# An antibody Fv against an SCP-2 sterol transfer family protein

The target, from a Candidatus Lokiarchaeota archaeon: MVDAELIKQLIELRDKEKREAKDALTLFGIYKELVKDIEEVKEELDDMDEIIIQNNYTDADFKYWVKLGNGKFDVGQGEASDPSVIMNADTETWSGLGSGDIDATSAYMAGDLSIEGNLQDAMAYGEVLDLIRDFIEDLEE

The starting heavy and light variable domains: VH: QVQLQESGPGLVAPSQSLSITCTVSGFSPSNAVDNWVRQPPGKGLEWLGMILADGSTFYNSALKSRLSISKDNSKSQVFLKMNSLHTDDTARYYCARNEGAPGLYWGQGTTLTVSS VL: DIVLTQSPASLSASVGETVTITCRASGNIKNSLAWYQQKQGKSPQLLVYYASRLADGVPSRFSGSGSGTQYSLKINSLQPDDFGSYYCQHPSNWQMTFGGGTKLEIK

Folding the sequences together gives this model.
């Protein structure tokens, strides 16, 4: 059963008018708790080796990482020591990617999102995020 | 300014294999994505597949079982292989590169005719 | 997989006219749509990306619009050099899809 307080926090974050880079930590902190209740995501995380995604903002002094796989999903501020993938984008692009308003393939092709390292790991990360967003979309009906 | 040039066999019999080479000159960014696109005579564009900077490949699902894309970075070359050719594989074959900016840079294409 | 359906398949128009070509996607593509022009015997060239942004060097008489599943390319004041074929294209989920094309012929 999904915690109603998490859903409230998610809605508050999505309704926020002023985008800030550190809102990503709040969002992914919510995701970390939500995935415990999402069977499709738990199955995906169990089926994949751990990968480490480094996310950098090009227009702010802010970085965060996401670790996923081996049944785990975790987030933290700063630089990971050995990331599989480094992704760079500005705040506007990260906001669009997070909300689903910007497709990652389109952003990459347009040069708005740079991806360095293992692209297969970046794709696996994107698939997990899509599963989470689909679950959230179904709840908002 | 990037330039792409395709070279291939021109004429191939049915059931045989196609090998086309795309030679890339000019700049080559670390995030370049190379695509193969074909165009049958008088028809539209059909995407075949792509290869990313790290060697990852993606294919048109309808053709995936017959396609192989590879590259040799030391020679700045991208390769398309297509097996089990049919007469309806007759087309102009293009390589096209995305270089981390909007749009594709296209070669002039090379014509493949599959005829018994 | 997303399918792009262009209409009309062919179009005849006179120099100086304004024409509109449409592209319908089988699902919401969130403005991730490009338009290419292909003159006879030439490679395609980018006109529009992100549904409405003109590529560098493209005359302002070209414009793109739309959202969701419905997109259009408009060409104001047709010039002789505008005749050829036009394709919409969508990149998503590490795939690329082209529309079937619209042939623009001089009347």
């Amino acid at each position: 059963m999904v915690d109603a307080e998490l859903i409230k926090q998610l809605i508050e974050l999505r309704d926020k008018e002023k985008r800030e880079a550190k809102d990503a930590l709040t969002l992914f902190g919510i995701y970390k708790e939500l995935v415990k209740d999402i069977e499709e995501v738990k199955e995906e995380l169990d089926d994949m080796d751990e990968i480490i995604i480094q996310n950098n903002y090009t227009d702010a002094d802010f970085k965060y990482w996401v670790k996923l796989g081996n049944g785990k999903f975790d987030v933290g501020q700063g630089e990971a020591s050995d990331p599989s993938v480094i992704m760079n984008a500005d705040t506007e692009t990260w906001s669009g990617l997070g909300s689903g308003d910007i497709d990652a393939t389109s952003a990459y092709m347009a040069g708005d999102l740079s991806i360095e390292g293992n692209l297969q790991d970046a794709m696996a990360y994107g698939e997990v995020l899509d599963l989470i967003r689909d679950f959230i979309e179904d709840l908002e009906e | 300014q990037v330039q792409l040039q395709e070279s291939g066999p021109g004429l191939v019999a049915p059931s045989q294999s196609l090998s086309i080479t795309c030679t890339v000159s000019g700049f080559s960014p670390s995030n370049a994505v190379d695509n193969w696109v074909r165009q049958p005579p008088g028809k539209g564009l059909e995407w075949l597949g792509m290869i990313l900077a790290d060697g990852s490949t993606f294919y048109n699902s309808a053709l995936k079982s017959r396609l192989s894309i590879s590259k040799d970075n030391s020679k700045s070359q991208v390769f398309l292989k297509m097996n089990s050719l049919h007469t309806d594989d007759t087309a102009r074959y293009y390589c096209a590169r995305n270089e981390g900016a909007p749009g594709l840079y296209w070669g002039q294409g090379t014509t493949l005719t599959v005829s018994s | 997989d997303i399918v792009l359906t262009q209409s009309p398949a062919s179009l005849s128009a006179s120099v100086g006219e304004t024409v509109t070509i449409t592209c319908r996607a089988s699902g919401n593509i969130k403005n991730s749509l490009a338009w290419y022009q292909q003159k006879q015997g030439k490679s395609p060239q980018l006109l529009v990306y992100y549904a409405s942004r003109l590529a560098d060097g493209v005359p302002s008489r070209f414009s793109g619009s739309g959202s969701g599943t419905q997109y259009s390319l408009k060409i104001n004041s047709l010039q002789p050099d505008d005749f050829g074929s036009y394709y919409c294209q969508h990149p998503s989920n590490w795939q690329m899809t082209f529309g079937g094309g619209t042939k623009l012929e001089i009347k």

The site is largely helical, centred on target Thr105 to Ala110 and Leu119 to Met123. Binder residues are always marked heavy or light, and all others are the target's. Numbering is sequential along each chain. Every structure and binding outcome here is computed, and none is measured.

Each variant is compared with the current lead, initially the starting design.

## Light CDR3 and the heavy-chain contacts

Suppose serine is put in place of light Asn93. What happens to binding?

Prediction: probably little change. Both residues hydrogen-bond to Thr105 through their backbone, which may explain the tolerance. The lead stays.

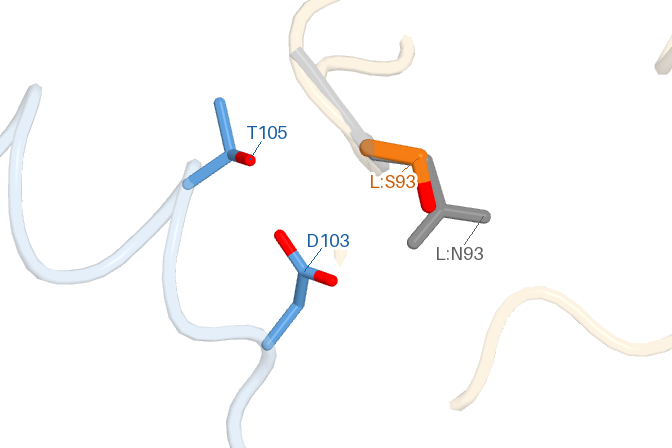
Serine in place of light Asn93 near Asp103 and Thr105, with the old side chain gray, the new orange and target residues blue. These views use one predicted model apiece and draw its polar contacts as dashes; some don't hold up in repeat predictions, and the text doesn't count them.

Do arginine in place of heavy Ser56 and aspartate in place of heavy Asn98 make a weaker binder?

Prediction: yes, far weaker, with no reliable pose. The serine hydrogen-bonds to Gln120, while the asparagine lies against Met109 and bonds to its backbone. Aspartate cannot donate that bond, but either new charge could be responsible.

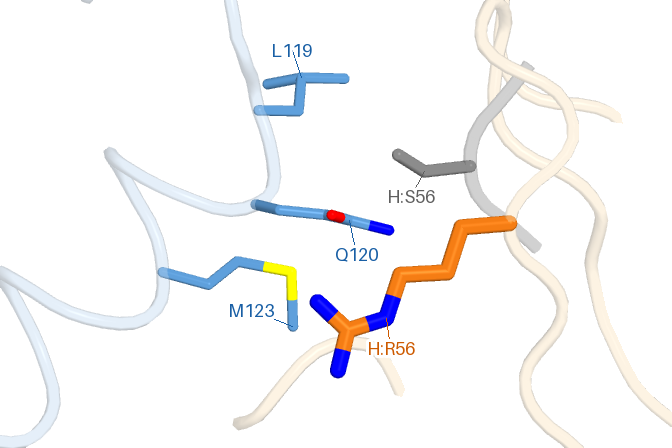
Arginine in place of heavy Ser56, with Leu119, Gln120 and Met123.

Would valine in place of heavy Met50 tighten or loosen the grip?

Prediction: loosen it. The methionine rests on Met109, which a short, branched valine may not reach. The variant's pose is too uncertain to confirm this.

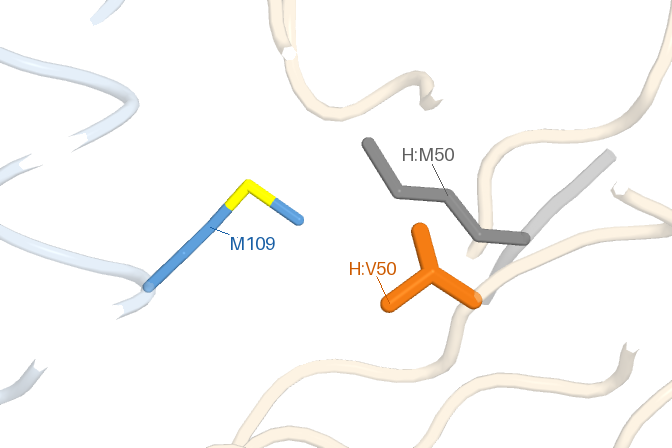
Valine in place of heavy Met50, with Met109.

Is binding preserved, improved or reduced with lysine in place of light Asn93 and leucine in place of light Trp94?

Prediction: greatly reduced, with no dependable pose. Both original backbones bond to Thr105, and the tryptophan also covers Thr105, Tyr108, Ile115 and Met123. Leucine offers much less surface, though the lysine may also matter.

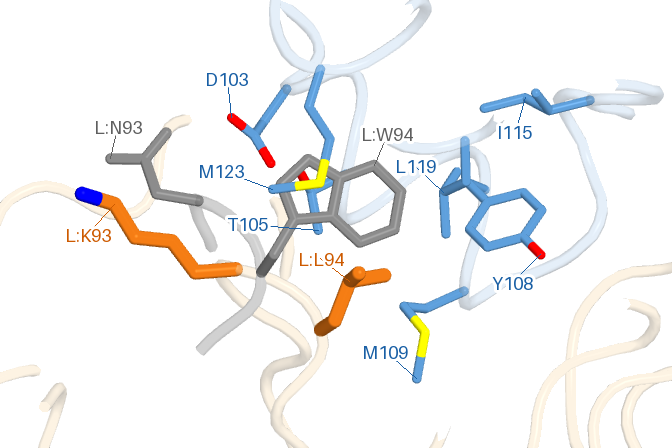
Lysine and leucine in place of light Asn93 and Trp94, with target residues including Thr105, Tyr108 and Met123.

What would you expect from glutamate in place of heavy Leu52 and phenylalanine in place of light Trp94?

Prediction: much weaker binding, and an unresolved pose. The leucine sits against Leu119, so a charge there and a smaller ring at light 94 could each spoil hydrophobic packing.

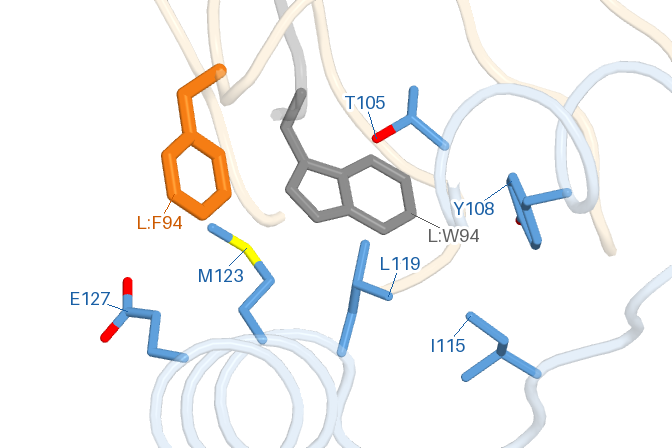
Phenylalanine in place of light Trp94, laid onto the lead's pose, with target residues including Tyr108, Ile115 and Met123.

## The heavy loops around Tyr108 and Met109

Suppose leucine is put in place of heavy Val33. What follows?

Prediction: about the same binding. Valine touches Tyr108 and Met109, leucine only Tyr108. Heavy Met50 also leaves Met109, and light-chain contacts with Gly100 and Asp103 lapse. The contacts do not explain the even result, and the lead stays.

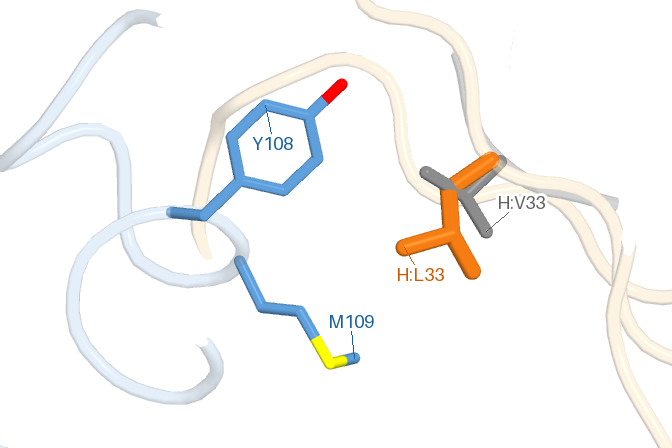
Leucine in place of heavy Val33, with Tyr108 and Met109.

Do phenylalanine in place of heavy Asn98 and leucine in place of heavy Gly100 weaken binding?

Prediction: yes, and the pose is uncertain. The asparagine bonds to the backbone of Met109, and the glycine to that of Gly111. Two bulkier residues may disturb this close approach.

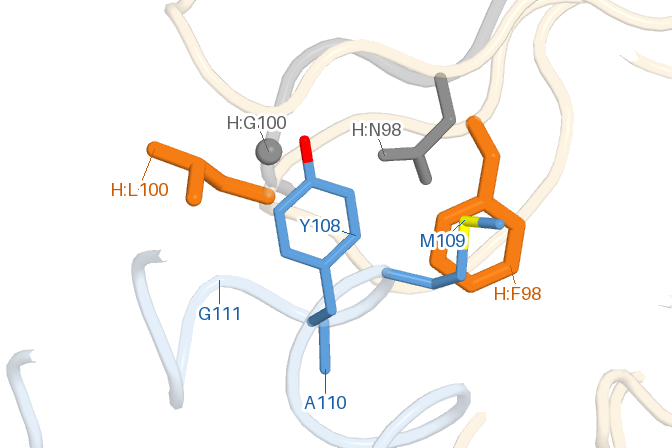
Phenylalanine and leucine in place of heavy Asn98 and Gly100, laid onto the lead's pose, with Tyr108 to Gly111.

Would threonine in place of heavy Ser30 and isoleucine in place of heavy Val33 tighten or loosen the grip?

Prediction: tighten it. Neither residue at heavy 30 makes a lasting contact. Isoleucine keeps valine's contacts with Tyr108 and Met109, and light Pro91 now meets Met109 too. Its extra carbon may fill space better, though the substitutions are not separated. This variant becomes the current lead.

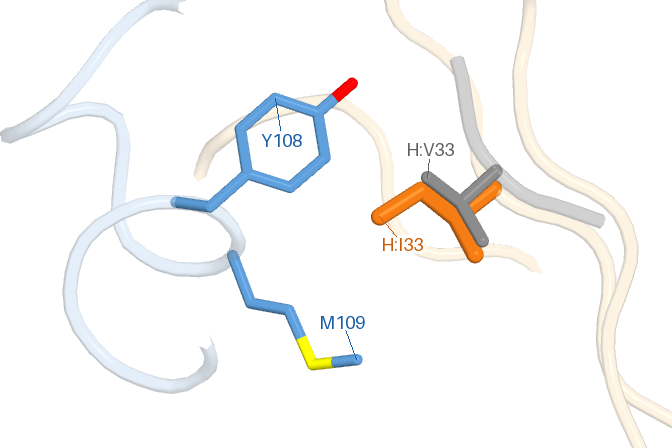
Isoleucine in place of heavy Val33, with Tyr108 and Met109.

Is binding preserved, improved or reduced with tyrosine in place of heavy Asn31?

Prediction: reduced. The asparagine has no consistent contact in this lead, and tyrosine only grazes Tyr108, so the contacts leave the loss unexplained.

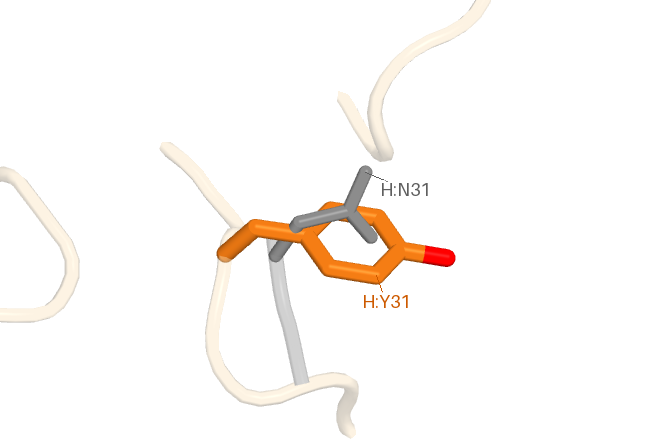
Tyrosine in place of heavy Asn31, with no target residue close enough to draw.

## Heavy CDR2 and its neighbouring loops

What would you expect tyrosine in place of heavy Ser56 to do?

Prediction: probably strengthen binding. Serine only brushes Leu119 and Gln120 in this lead, whereas the ring lies against both, plausibly burying more surface. Heavy Asn31 gains bonds to the backbones of Tyr108 and Met109, although heavy Met50 leaves Met109 and light Pro91 leaves Ser106. This becomes the current lead.

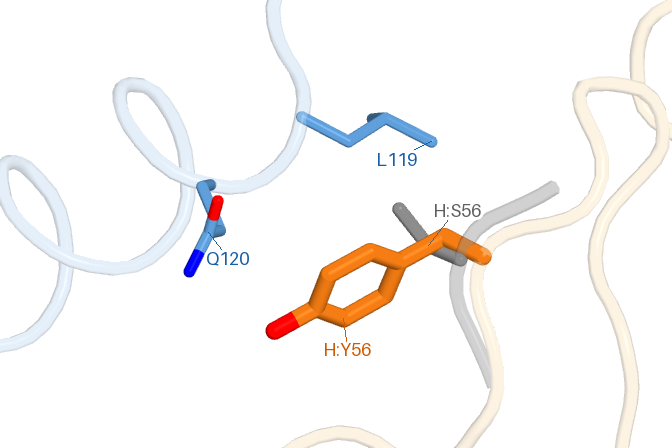
Tyrosine in place of heavy Ser56, with Leu119 and Gln120.

Suppose phenylalanine alone is put in place of heavy Asn98. What happens?

Prediction: binding would probably weaken sharply. The ring contacts Tyr108 and Met109 but cannot make asparagine's bond to the Met109 backbone, and heavy Asn31 loses its hold on both residues. Gains elsewhere, including a salt bridge from light Arg53 to Asp112, do not compensate. The ring may be too bulky here.

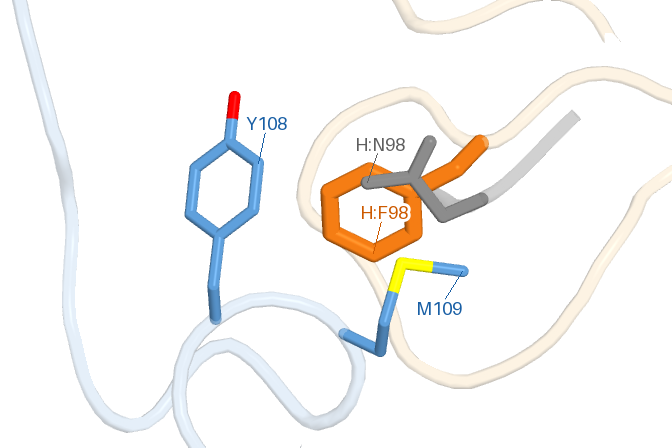
Phenylalanine in place of heavy Asn98, with the lead laid onto the new pose, near Tyr108 and Met109.

Do serine in place of heavy Tyr56 and phenylalanine in place of light Trp94 make a weaker binder?

Prediction: yes, weaker. Serine gives up Leu119 and Gln120, while phenylalanine touches Thr105 and Met109 instead of tryptophan's wider patch. The pose shifts, heavy Asn31 loses its bonds, and heavy Leu52 leaves Leu119. Either smaller side chain could contribute.

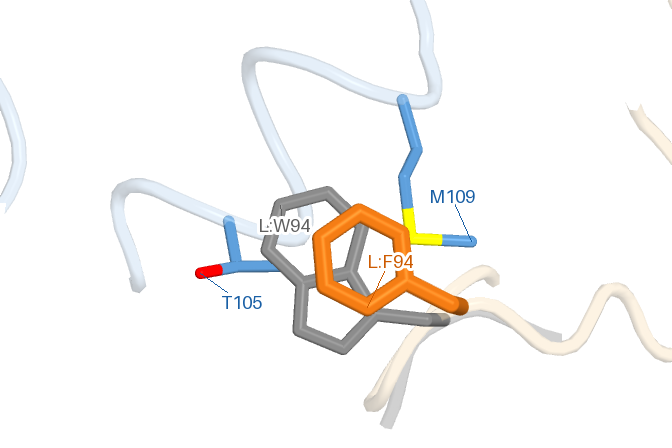
Phenylalanine in place of light Trp94, with the lead laid onto the new pose, near Thr105 and Met109.

## Where the heavy and light loops meet the helix

Would tyrosine in place of heavy Asn31 and asparagine in place of light Ser92 tighten or loosen the grip?

Prediction: loosen it greatly, leaving no trustworthy pose. Heavy Asn31 bonds to the target backbone in this lead, while light Ser92 only skims Asp103 and Thr105. The tyrosine, unfavorable alone earlier, is a likely contributor.

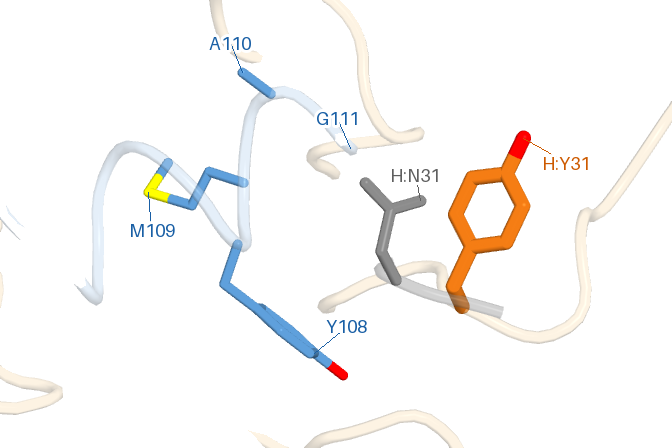
Tyrosine in place of heavy Asn31, laid onto the lead's pose, with Tyr108 to Gly111.

Is binding preserved, improved or reduced with methionine in place of heavy Gly100 and tyrosine in place of light Pro91?

Prediction: improved. Methionine rests on Ala110, which glycine hardly reaches, and tyrosine covers Ser106 as well as proline's partner Met109. Heavy Ile33 gains contact with Met109, and heavy Tyr56 with Met123. Added packing seems to outweigh losses that include heavy Asn98's hydrogen bond, though neither substitution can take sole credit. This becomes the current lead.

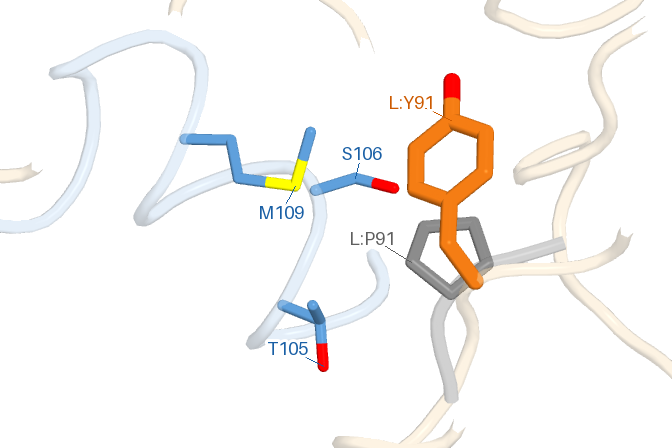
Tyrosine in place of light Pro91, with Thr105, Ser106 and Met109.

What would you expect from tyrosine in place of heavy Asn31 and phenylalanine in place of light Trp94?

Prediction: far weaker binding. Tyrosine touches Tyr108, Met109 and Gly111 but forfeits asparagine's hydrogen bonds. Phenylalanine keeps Thr105, Tyr108 and Met123 but misses Ala104 and Ile115. Both losses may count.

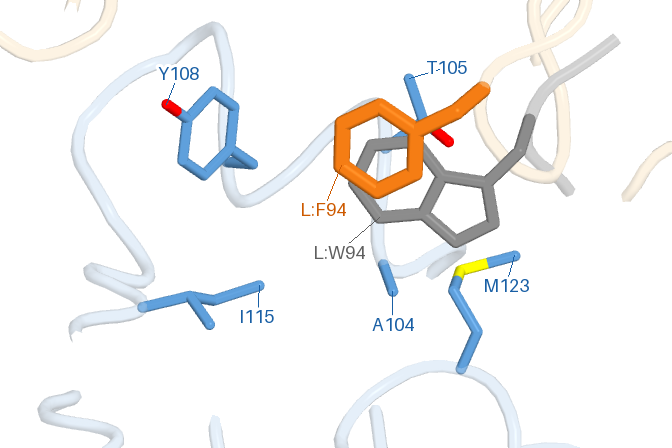
Phenylalanine in place of light Trp94, with Ala104, Thr105, Tyr108, Ile115 and Met123.

Suppose serine is put in place of heavy Ala53, and phenylalanine in place of light Trp94. What happens?

Prediction: binding would probably weaken. Alanine has no stable contact, and serine just grazes Tyr108. Phenylalanine keeps most of tryptophan's partners but again misses Ile115. That shorter reach is a plausible cause, despite new light-chain bonds to Asp103 and Thr105.

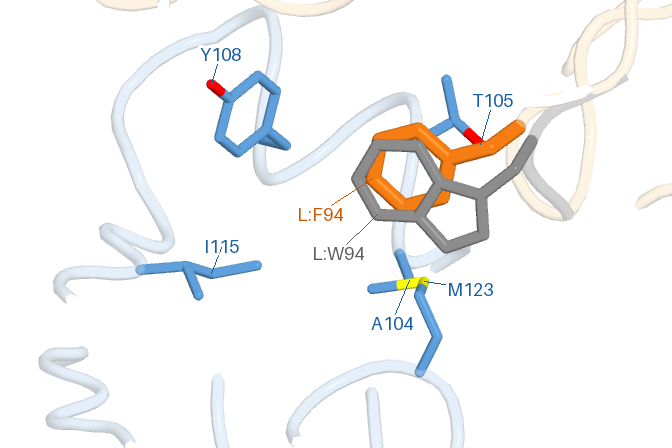
Phenylalanine in place of light Trp94, with Ala104, Thr105, Tyr108, Ile115 and Met123.

## What this target wants

The best design carries heavy Thr30, Ile33, Tyr56 and Met100, with light Tyr91. It has a confidently modelled interface and is predicted to bind far better than the start.

Its sequence: VH: QVQLQESGPGLVAPSQSLSITCTVSGFSPTNAIDNWVRQPPGKGLEWLGMILADGYTFYNSALKSRLSISKDNSKSQVFLKMNSLHTDDTARYYCARNEMAPGLYWGQGTTLTVSS VL: DIVLTQSPASLSASVGETVTITCRASGNIKNSLAWYQQKQGKSPQLLVYYASRLADGVPSRFSGSGSGTQYSLKINSLQPDDFGSYYCQHYSNWQMTFGGGTKLEIK

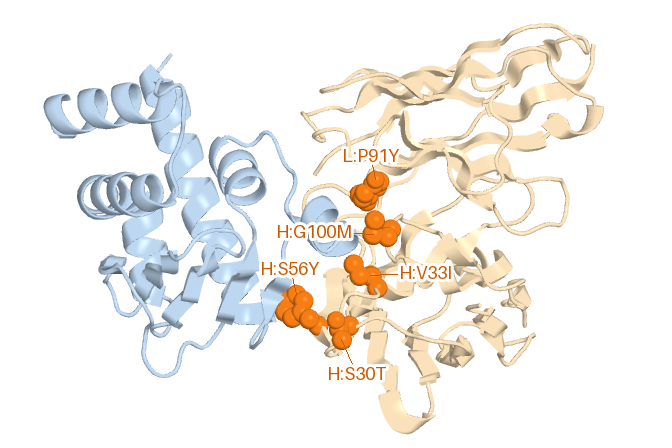
The final complex, target pale blue and binder pale orange, with side chains that differ from the start as orange spheres.

The predictions favor broad hydrophobic cover of the helical face. Tryptophan at light 94 spans Ala104, Thr105, Tyr108, Ile115 and Met123. Every variant replacing it fares worse, although each carries another substitution. Tyrosine at heavy 56 covers Leu119, Gln120 and Met123, supported by heavy Leu52 and Phe58. Around Tyr108 to Ala110, the favored set is isoleucine at heavy 33, methionine at heavy 100 and tyrosine at light 91, each introduced as part of a pair.

The predictions also favor small polar asparagines at heavy 31 and 98, near the backbone of Tyr108 and Met109, while light 93 accepts asparagine or serine. They disfavor the aromatic rings tried at heavy 31 and 98, valine at heavy 50 and, less certainly because the substitutions are paired, new charges within the interface.